Mutating a minibinder against a Streptomyces ArsR-type protein

A surface that mixes exposed hydrocarbon with charged side chains poses an awkward problem: a binder has to cover the greasy parts without stripping water from charges it cannot pair. The site on this HTH arsR-type domain-containing protein, from an unclassified Streptomyces, was such a surface. A phenylalanine, a tryptophan and several leucines lay alongside both basic and acidic residues. All structures and effects on binding described here were computed, so they are plausible estimates and not measurements.

The target sequence: MMVASLLADSSRVRILYKLLDGNAYSASELALAAGTAASTASTHLSKLVAGGLLHVEPRGRHRFYRLAQPEIADFLDWASAIVDESRIPVPS

The starting minibinder, 87 residues long: MREKYRELAERIKKVEPNKESLEELKDMVEEVKEEAKKEGASEEKIRILKTLIVPLNYLITFADDIEDDEFKFIVEGMEKGAKKLFQ

Folding the sequences together gives this model.
Amino acid sequence: MMVASLLADSSRVRILYKLLDGNAYSASELALAAGTAASTASTHLSKLVAGGLLHVEPRGRHRFYRLAQPEIADFLDWASAIVDESRIPVPS
Amino acid sequence: MREKYRELAERIKKVEPNKESLEELKDMVEEVKEEAKKEGASEEKIRILKTLIVPLNYLITFADDIEDDEFKFIVEGMEKGAKKLFQ
């Protein structure tokens, strides 16, 4: 049984986890990592950029995204611990 | 500085999902960070205080649109970070 946390969007979380390695990725690479359609990923990326979590850099014909600053990785580490803990098992 | 860290953690718990409350909390984090620098706090504590600004800027940007579950999730992460100041 898959227990989804109501506190986190799993595709947004997957995008952020992909970026934890410090590399920049294109929108299509991040959509693949999130397991979502390109339009949905684009919406998530736009929100994350507007919220200051990501930088977008043009590279040729494509846009590449990375974490906007190293402190974001620290917050994601704090938040990832909560995501694991919020995974609710079937009552035992 | 311990009292300032405790006051900050309590303010995080009480923060409301509106721009005014979030901006007040951000101002407090900035003030505590500057005082911590002047008092010679460790680089680790300064980084924790810098890191708290990240979710606050996000929440301020989306204060009018944020869902309750997302707000609670982010605030809980901030609380976890703030607890590290007491070590």
């Amino acid at each position: 049984m898959m227990v989804a946390s109501l506190l986190a969007d799993s595709s947004r979380v997957r995008i952020l986890y992909k970026l934890l390695d410090g590399n920049a990725y294109s929108a299509s690479e991040l959509a693949l990592a999130a397991g979502t359609a390109a339009s949905t990923a684009s919406t998530h990326l736009s929100k994350l950029v507007a919220g200051g979590l990501l930088h977008v850099e043009p590279r040729g014909r494509h846009r590449f995204y990375r974490l906007a600053q190293p402190e974001i990785a620290d917050f994601l580490d704090w938040a990832s611990a909560i995501v694991d803990e919020s995974r609710i098992p079937v009552p035992s | 500085m311990r009292e300032k860290y405790r006051e900050l953690a309590e303010r995080i718990k009480k923060v409301e999902p509106n721009k005014e409350s979030l901006e007040e909390l951000k101002d407090m984090v900035e003030e505590v960070k500057e005082e911590a620098k002047k008092e010679g706090a460790s680089e680790e504590k300064i980084r924790i205080l810098k890191t708290l600004i990240v979710p606050l800027n996000y929440l301020i940007t989306f204060a009018d649109d944020i869902e309750d579950d997302e707000f609670k999730f982010i605030v809980e992460g901030m609380e976890k970070g703030a607890k590290k100041l007491f070590q």

The binder met the target with its third and fourth helices. From the third, Ile48, Thr51, Leu52 and Pro55 covered target Phe75 and Trp78, while Arg47 and Lys50 paired with target Asp74 and Glu71. From the fourth, Glu70 reached target Arg12 and Lys47, and Phe73 lay on a nonpolar patch. Each candidate was made from the best design so far, the reference, and compared with it.

The first candidate, E70H with I74R, scored far below the starting design. Binder Glu70 had formed salt bridges with target Arg12 and Lys47, and Ile74 had grazed target Phe75. The mutant could not be placed reliably, but removing an acid and adding a base near those positive charges was probably unfavorable.

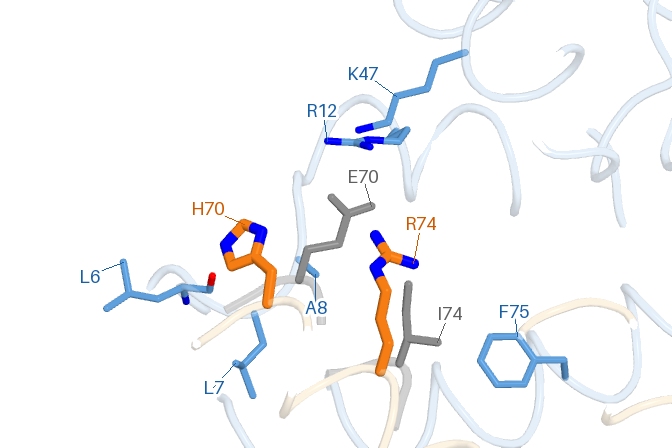
E70H and I74R laid onto the earlier pose near target Leu7, Arg12, Lys47 and Phe75, with old side chains gray, new ones orange and target residues blue. Here and below, any dashes link polar atoms that lie close in one sampled model; the text follows the consensus of the predictions, so the two can differ.

Combining T51Y, P55I, E70V and F73M also gave much lower predicted affinity. Binder Thr51 had nestled among target Glu71, Asp74, Phe75 and Trp78, where a tyrosine may have been too large, and the acid at binder position 70 was again gone. With no dependable model of the complex, the blame could not be divided.

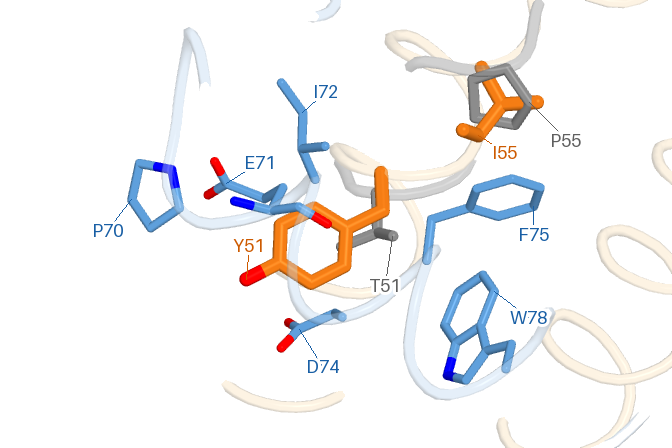
T51Y and P55I laid onto the earlier pose, beside target Glu71, Asp74, Phe75 and Trp78.

T51I with V54K was predicted to be neutral, and the reference stayed. Binder Ile51, branched like threonine, kept the same target neighbors, suggesting that the hydroxyl was dispensable. Lys54 gave up the valine's packing on target Glu71 and Ile72. Other contacts came and went, including the loss of binder Lys50's salt bridge, with no clear net effect.

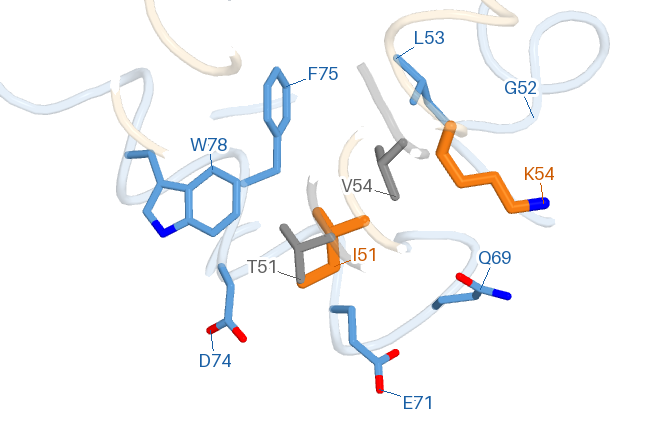
T51I and V54K with target Leu53, Gln69, Glu71, Phe75 and Trp78.

A candidate carrying R47F, E70Q, F73E and G81W scored below the reference. It removed the charges that binder Arg47 and Glu70 had used for salt bridges, along with the ring that had covered target Leu7, Ala79, Ile82 and Val83. It also put a bulky indole where glycine had skimmed target Trp78. Any of these could have mattered, since the new binding mode was uncertain.

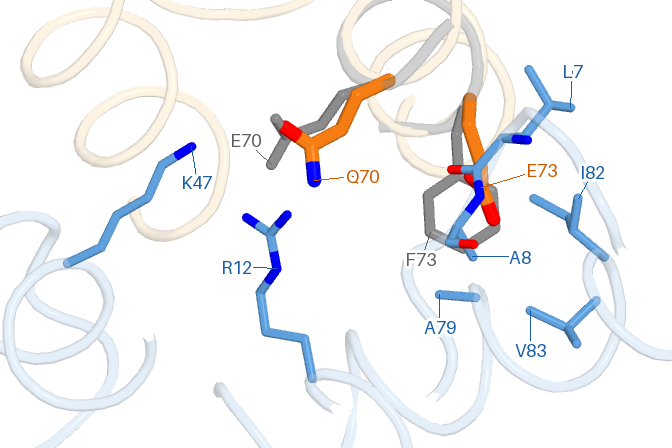
F73E and E70Q laid onto the earlier pose, near target Leu7, Arg12, Lys47 and Ile82.

The set R47H, T51V, Y58N and K84E was predicted to be damaging. No trustworthy pose emerged, leaving only the old contacts as a guide. Histidine would probably replace binder Arg47 poorly as a partner for target Asp74, and asparagine offered much less surface than binder Tyr58 had laid against target Gly51 and Leu53.

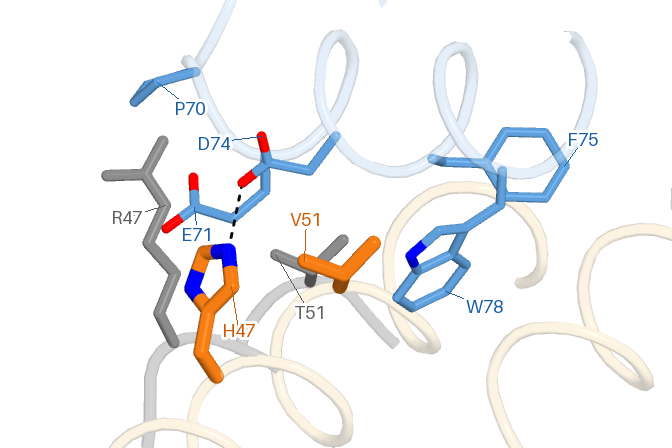
T51V and R47H with target Pro70, Glu71, Asp74, Phe75 and Trp78.

Predicted affinity was far lower with K50R and Y58R. The first mutation preserved the positive charge facing target Glu71, whereas the second replaced an aromatic ring beside target Leu53 with a cation. That made Y58R the likelier cause, although the two were not separated and the complex could not be modelled with confidence.

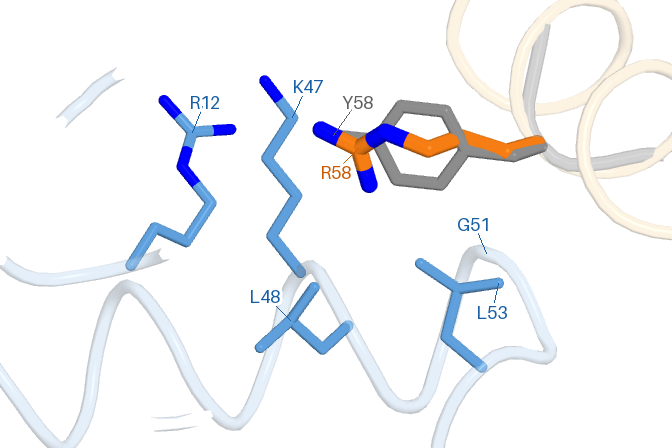
Y58R laid onto the earlier pose, among target Arg12, Lys47, Leu48, Gly51 and Leu53.

P55A with T61I was predicted to be beneficial, and this candidate became the reference. Binder Ala55 still touched target Phe75, while Ile61 added target Lys47 to the threonine's contact with Gly51. The pose shifted, bringing binder Val54 onto target Phe75 and moving binder Tyr58 from target Gly51 to Arg12 and Leu16, while binder Lys50 lost its salt bridge. Removing a proline may have relaxed the helix, and isoleucine suits the hydrocarbon stem of a lysine, so either mutation could have contributed.

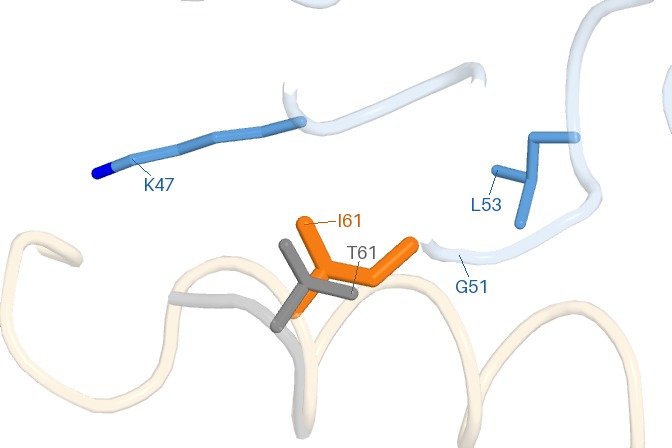
T61I with target Lys47, Gly51 and Leu53, the old binder laid onto the new pose.

L52R and K80P together scored far below this new reference. Binder Leu52 had rested on target Trp78, and arginine found no lasting contact in its place. Binder position 80 had no stable target partner just before or after the mutation, so any harm from proline probably came through disturbing the fourth helix.

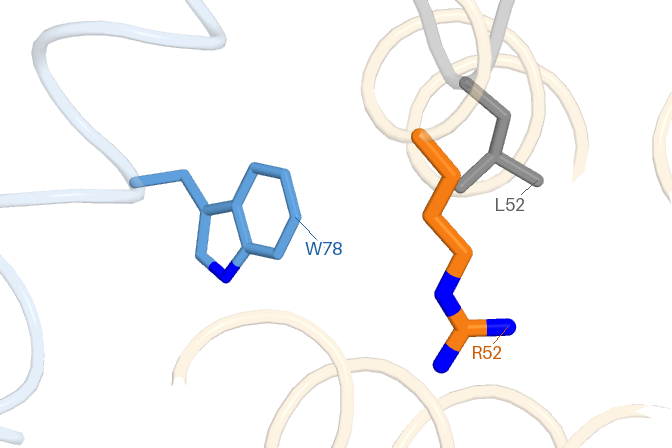
L52R beside target Trp78.

Y58G with G81M was predicted to be strongly deleterious. By now binder Tyr58 was hydrogen bonded to target Arg12 and packed against Val13, Leu16, Leu53 and Phe75 of the target, none of which glycine could be expected to reproduce. Methionine may also have crowded target Trp78, but there was no reliable pose in which to check.

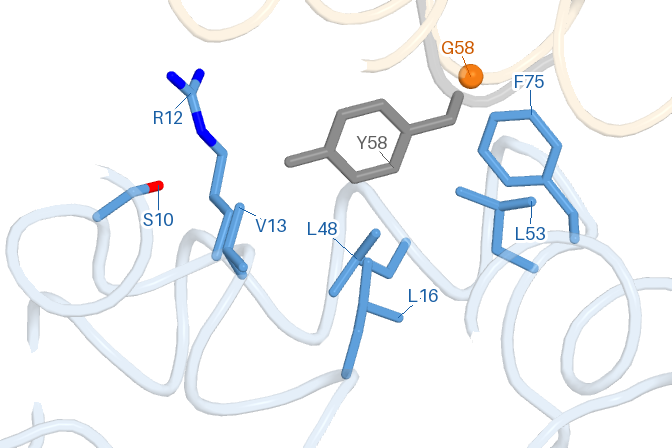
Y58G with target Arg12, Val13, Leu16, Leu53 and Phe75.

With D65E and G77T, predicted affinity was higher, and both mutations were carried forward. In the binder's loop, Asp65 had paired only with target Lys47, whereas the longer glutamate also reached Arg12. Binder Thr77 packed against target Trp78 and Ile82, where glycine had offered almost nothing, and binder Phe73 and Lys80 also settled onto Ile82. Better charge pairing and a filled gap were both plausible explanations.

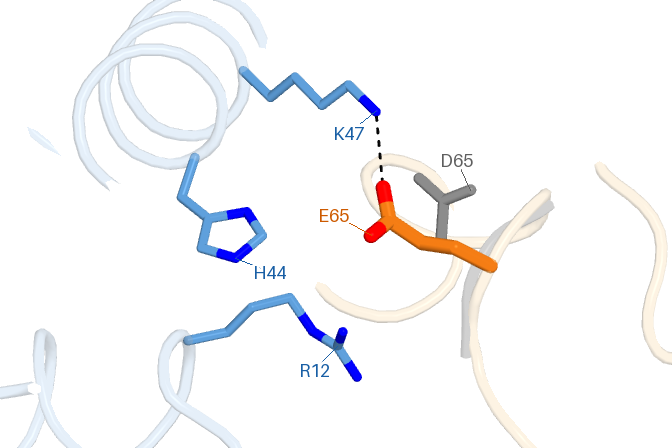
D65E with target Arg12, His44 and Lys47.

The combination of A55I, Y58E, I61V and E65D was predicted to be severely damaging. Of the tyrosine's target contacts, binder Glu58 kept only Leu53. Val61 retained target Gly51 but lost Lys47, Leu48 and Leu53, and Asp65 formed no persistent salt bridge. Although binder Ile55 still met target Phe75, shortening three nearby side chains had apparently thinned this part of the interface.

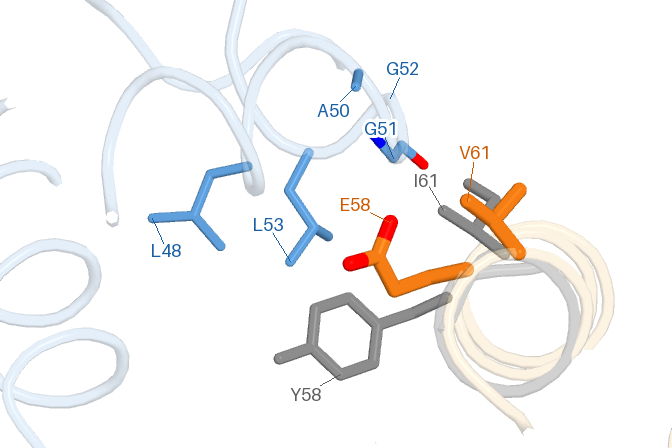
Y58E and I61V with target Leu48, Gly51 and Leu53, the old binder laid onto the new pose.

A candidate with I48V, F73E, E76L and K80Y scored above the reference and replaced it. Binder Glu73 left the phenylalanine's contacts with target Ala79, Ile82 and Val83, and hydrogen bonded to target Ser5 and the backbone of Leu6 and Leu7. Backbone amides near the start of a helix are natural partners for a carboxylate. Binder Tyr80 traded a salt bridge with target Glu85 for broader packing across Trp78, Ala81 and Ile82. Meanwhile, binder Val48 stayed on target Trp78, and Leu76 hardly reached target Ile82. F73E had earlier appeared in a lower-scoring candidate, a reminder that a group's outcome need not describe each member.

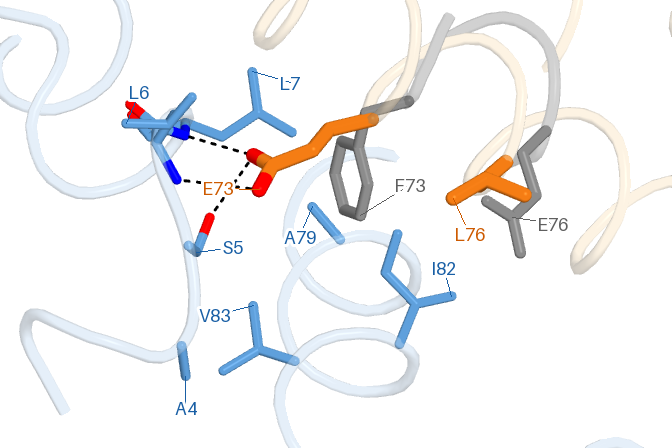
F73E and E76L with target Ser5, Leu6, Leu7, Ala79 and Ile82.

K50T with I66V was predicted to be tolerated, but was not retained. Threonine packed on target Glu71 as the lysine had, and binder residue 66 only brushed target Arg12 in either form. Since binder Lys50 no longer made a salt bridge in the reference, there was presumably little to lose.

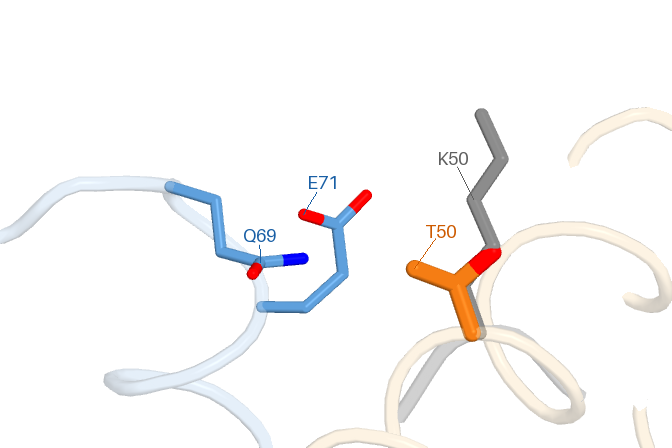
K50T beside target Gln69 and Glu71.

Predicted affinity was essentially unchanged by D69F and I74N, so the reference stood. Binder Phe69 lay against target Leu6 just as aspartate had, finding no further partner for its ring. Asn74 kept target Leu7 but let go of Phe75, which binder Tyr58 picked up, perhaps in compensation.

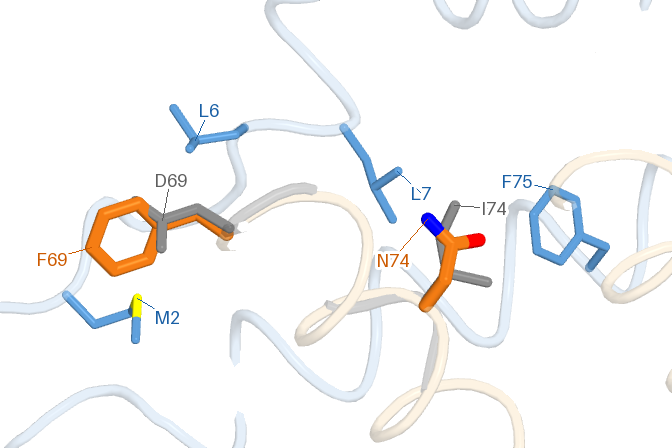
I74N and D69F with target Met2, Leu6, Leu7 and Phe75.

E65W with T77H gave lower predicted affinity. Binder Trp65 replaced the salt bridges to target Arg12 and Lys47 with packing on Thr43, His44 and Lys47. Binder Thr77 had by then been sitting against target Phe75, Trp78 and Ala79; histidine exchanged Phe75 for Ile82, and binder Lys84 came off target Trp78. The larger side chains found contacts but may have fitted less well.

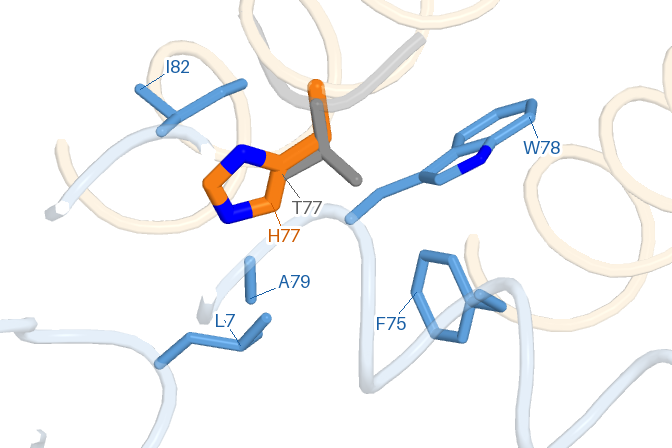
T77H with target Phe75, Trp78, Ala79 and Ile82.

A55G and E65H together scored level with the reference and were not kept. Binder Gly55 scarcely touched target Phe75, though binder Met78 gained a contact with that ring. His65 lost the glutamate's salt bridges at no evident net cost, which the contacts did not readily explain. This hinted that position 77 mattered more in the earlier pairs of mutations at 65 and 77, although it was never changed alone.

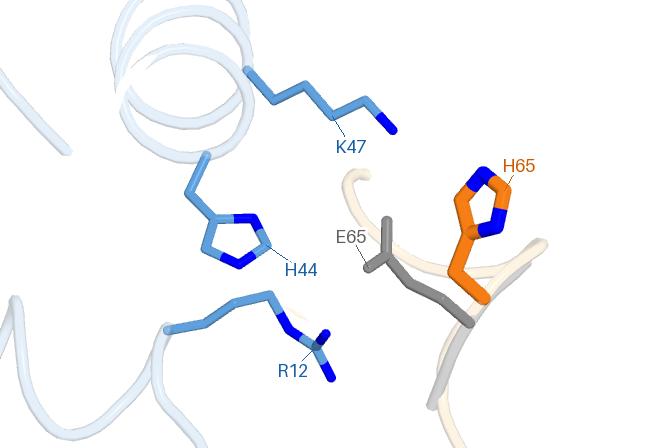
E65H with target Arg12, His44 and Lys47.

The best design overall therefore carried I48V, P55A, T61I, D65E, F73E, E76L, G77T and K80Y. Its predicted affinity was far higher than that of the starting design, and its interface was modelled with confidence.

Its sequence: MREKYRELAERIKKVEPNKESLEELKDMVEEVKEEAKKEGASEEKIRVLKTLIVALNYLIIFADEIEDDEFKEIVLTMEYGAKKLFQ

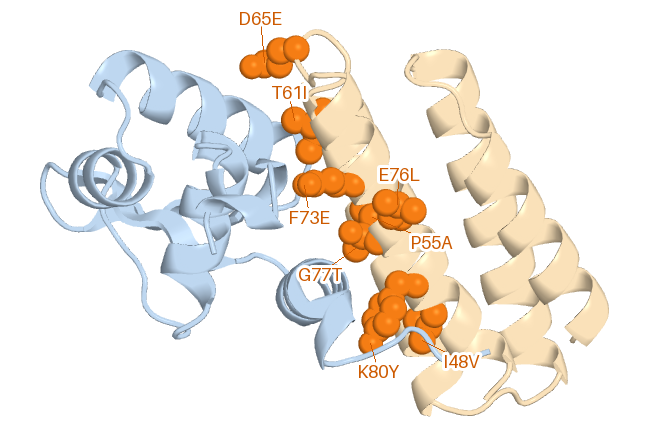
The whole final complex, with the target pale blue, the binder pale orange and side chains that differ from the start as orange spheres.

The predictions favored a binder that surrounded target Phe75 and Trp78 with small or medium, largely nonpolar side chains at positions 48, 51, 52, 55 and 77, with a tyrosine at 80 extending the cover. They also favored binder Tyr58, which joined hydrophobic packing to a hydrogen bond with target Arg12, and a branched aliphatic residue at 61 against target Lys47 and Leu53. Around this core, the preferred design placed Arg47 opposite target Asp74, an acid at 70 opposite target Arg12, and another at 73 against target Ser5 and the adjoining backbone. Binder positions 50, 54, 65, 66, 69 and 74 accepted at least some change.

Because mutations always came in groups, the things to avoid were inferences too. Every candidate that replaced binder Tyr58 or Glu70, or enlarged binder Gly81, had lower predicted affinity. The predictions also argued against a large ring at binder position 51, a charge at 52, and a new proline within a contacting helix.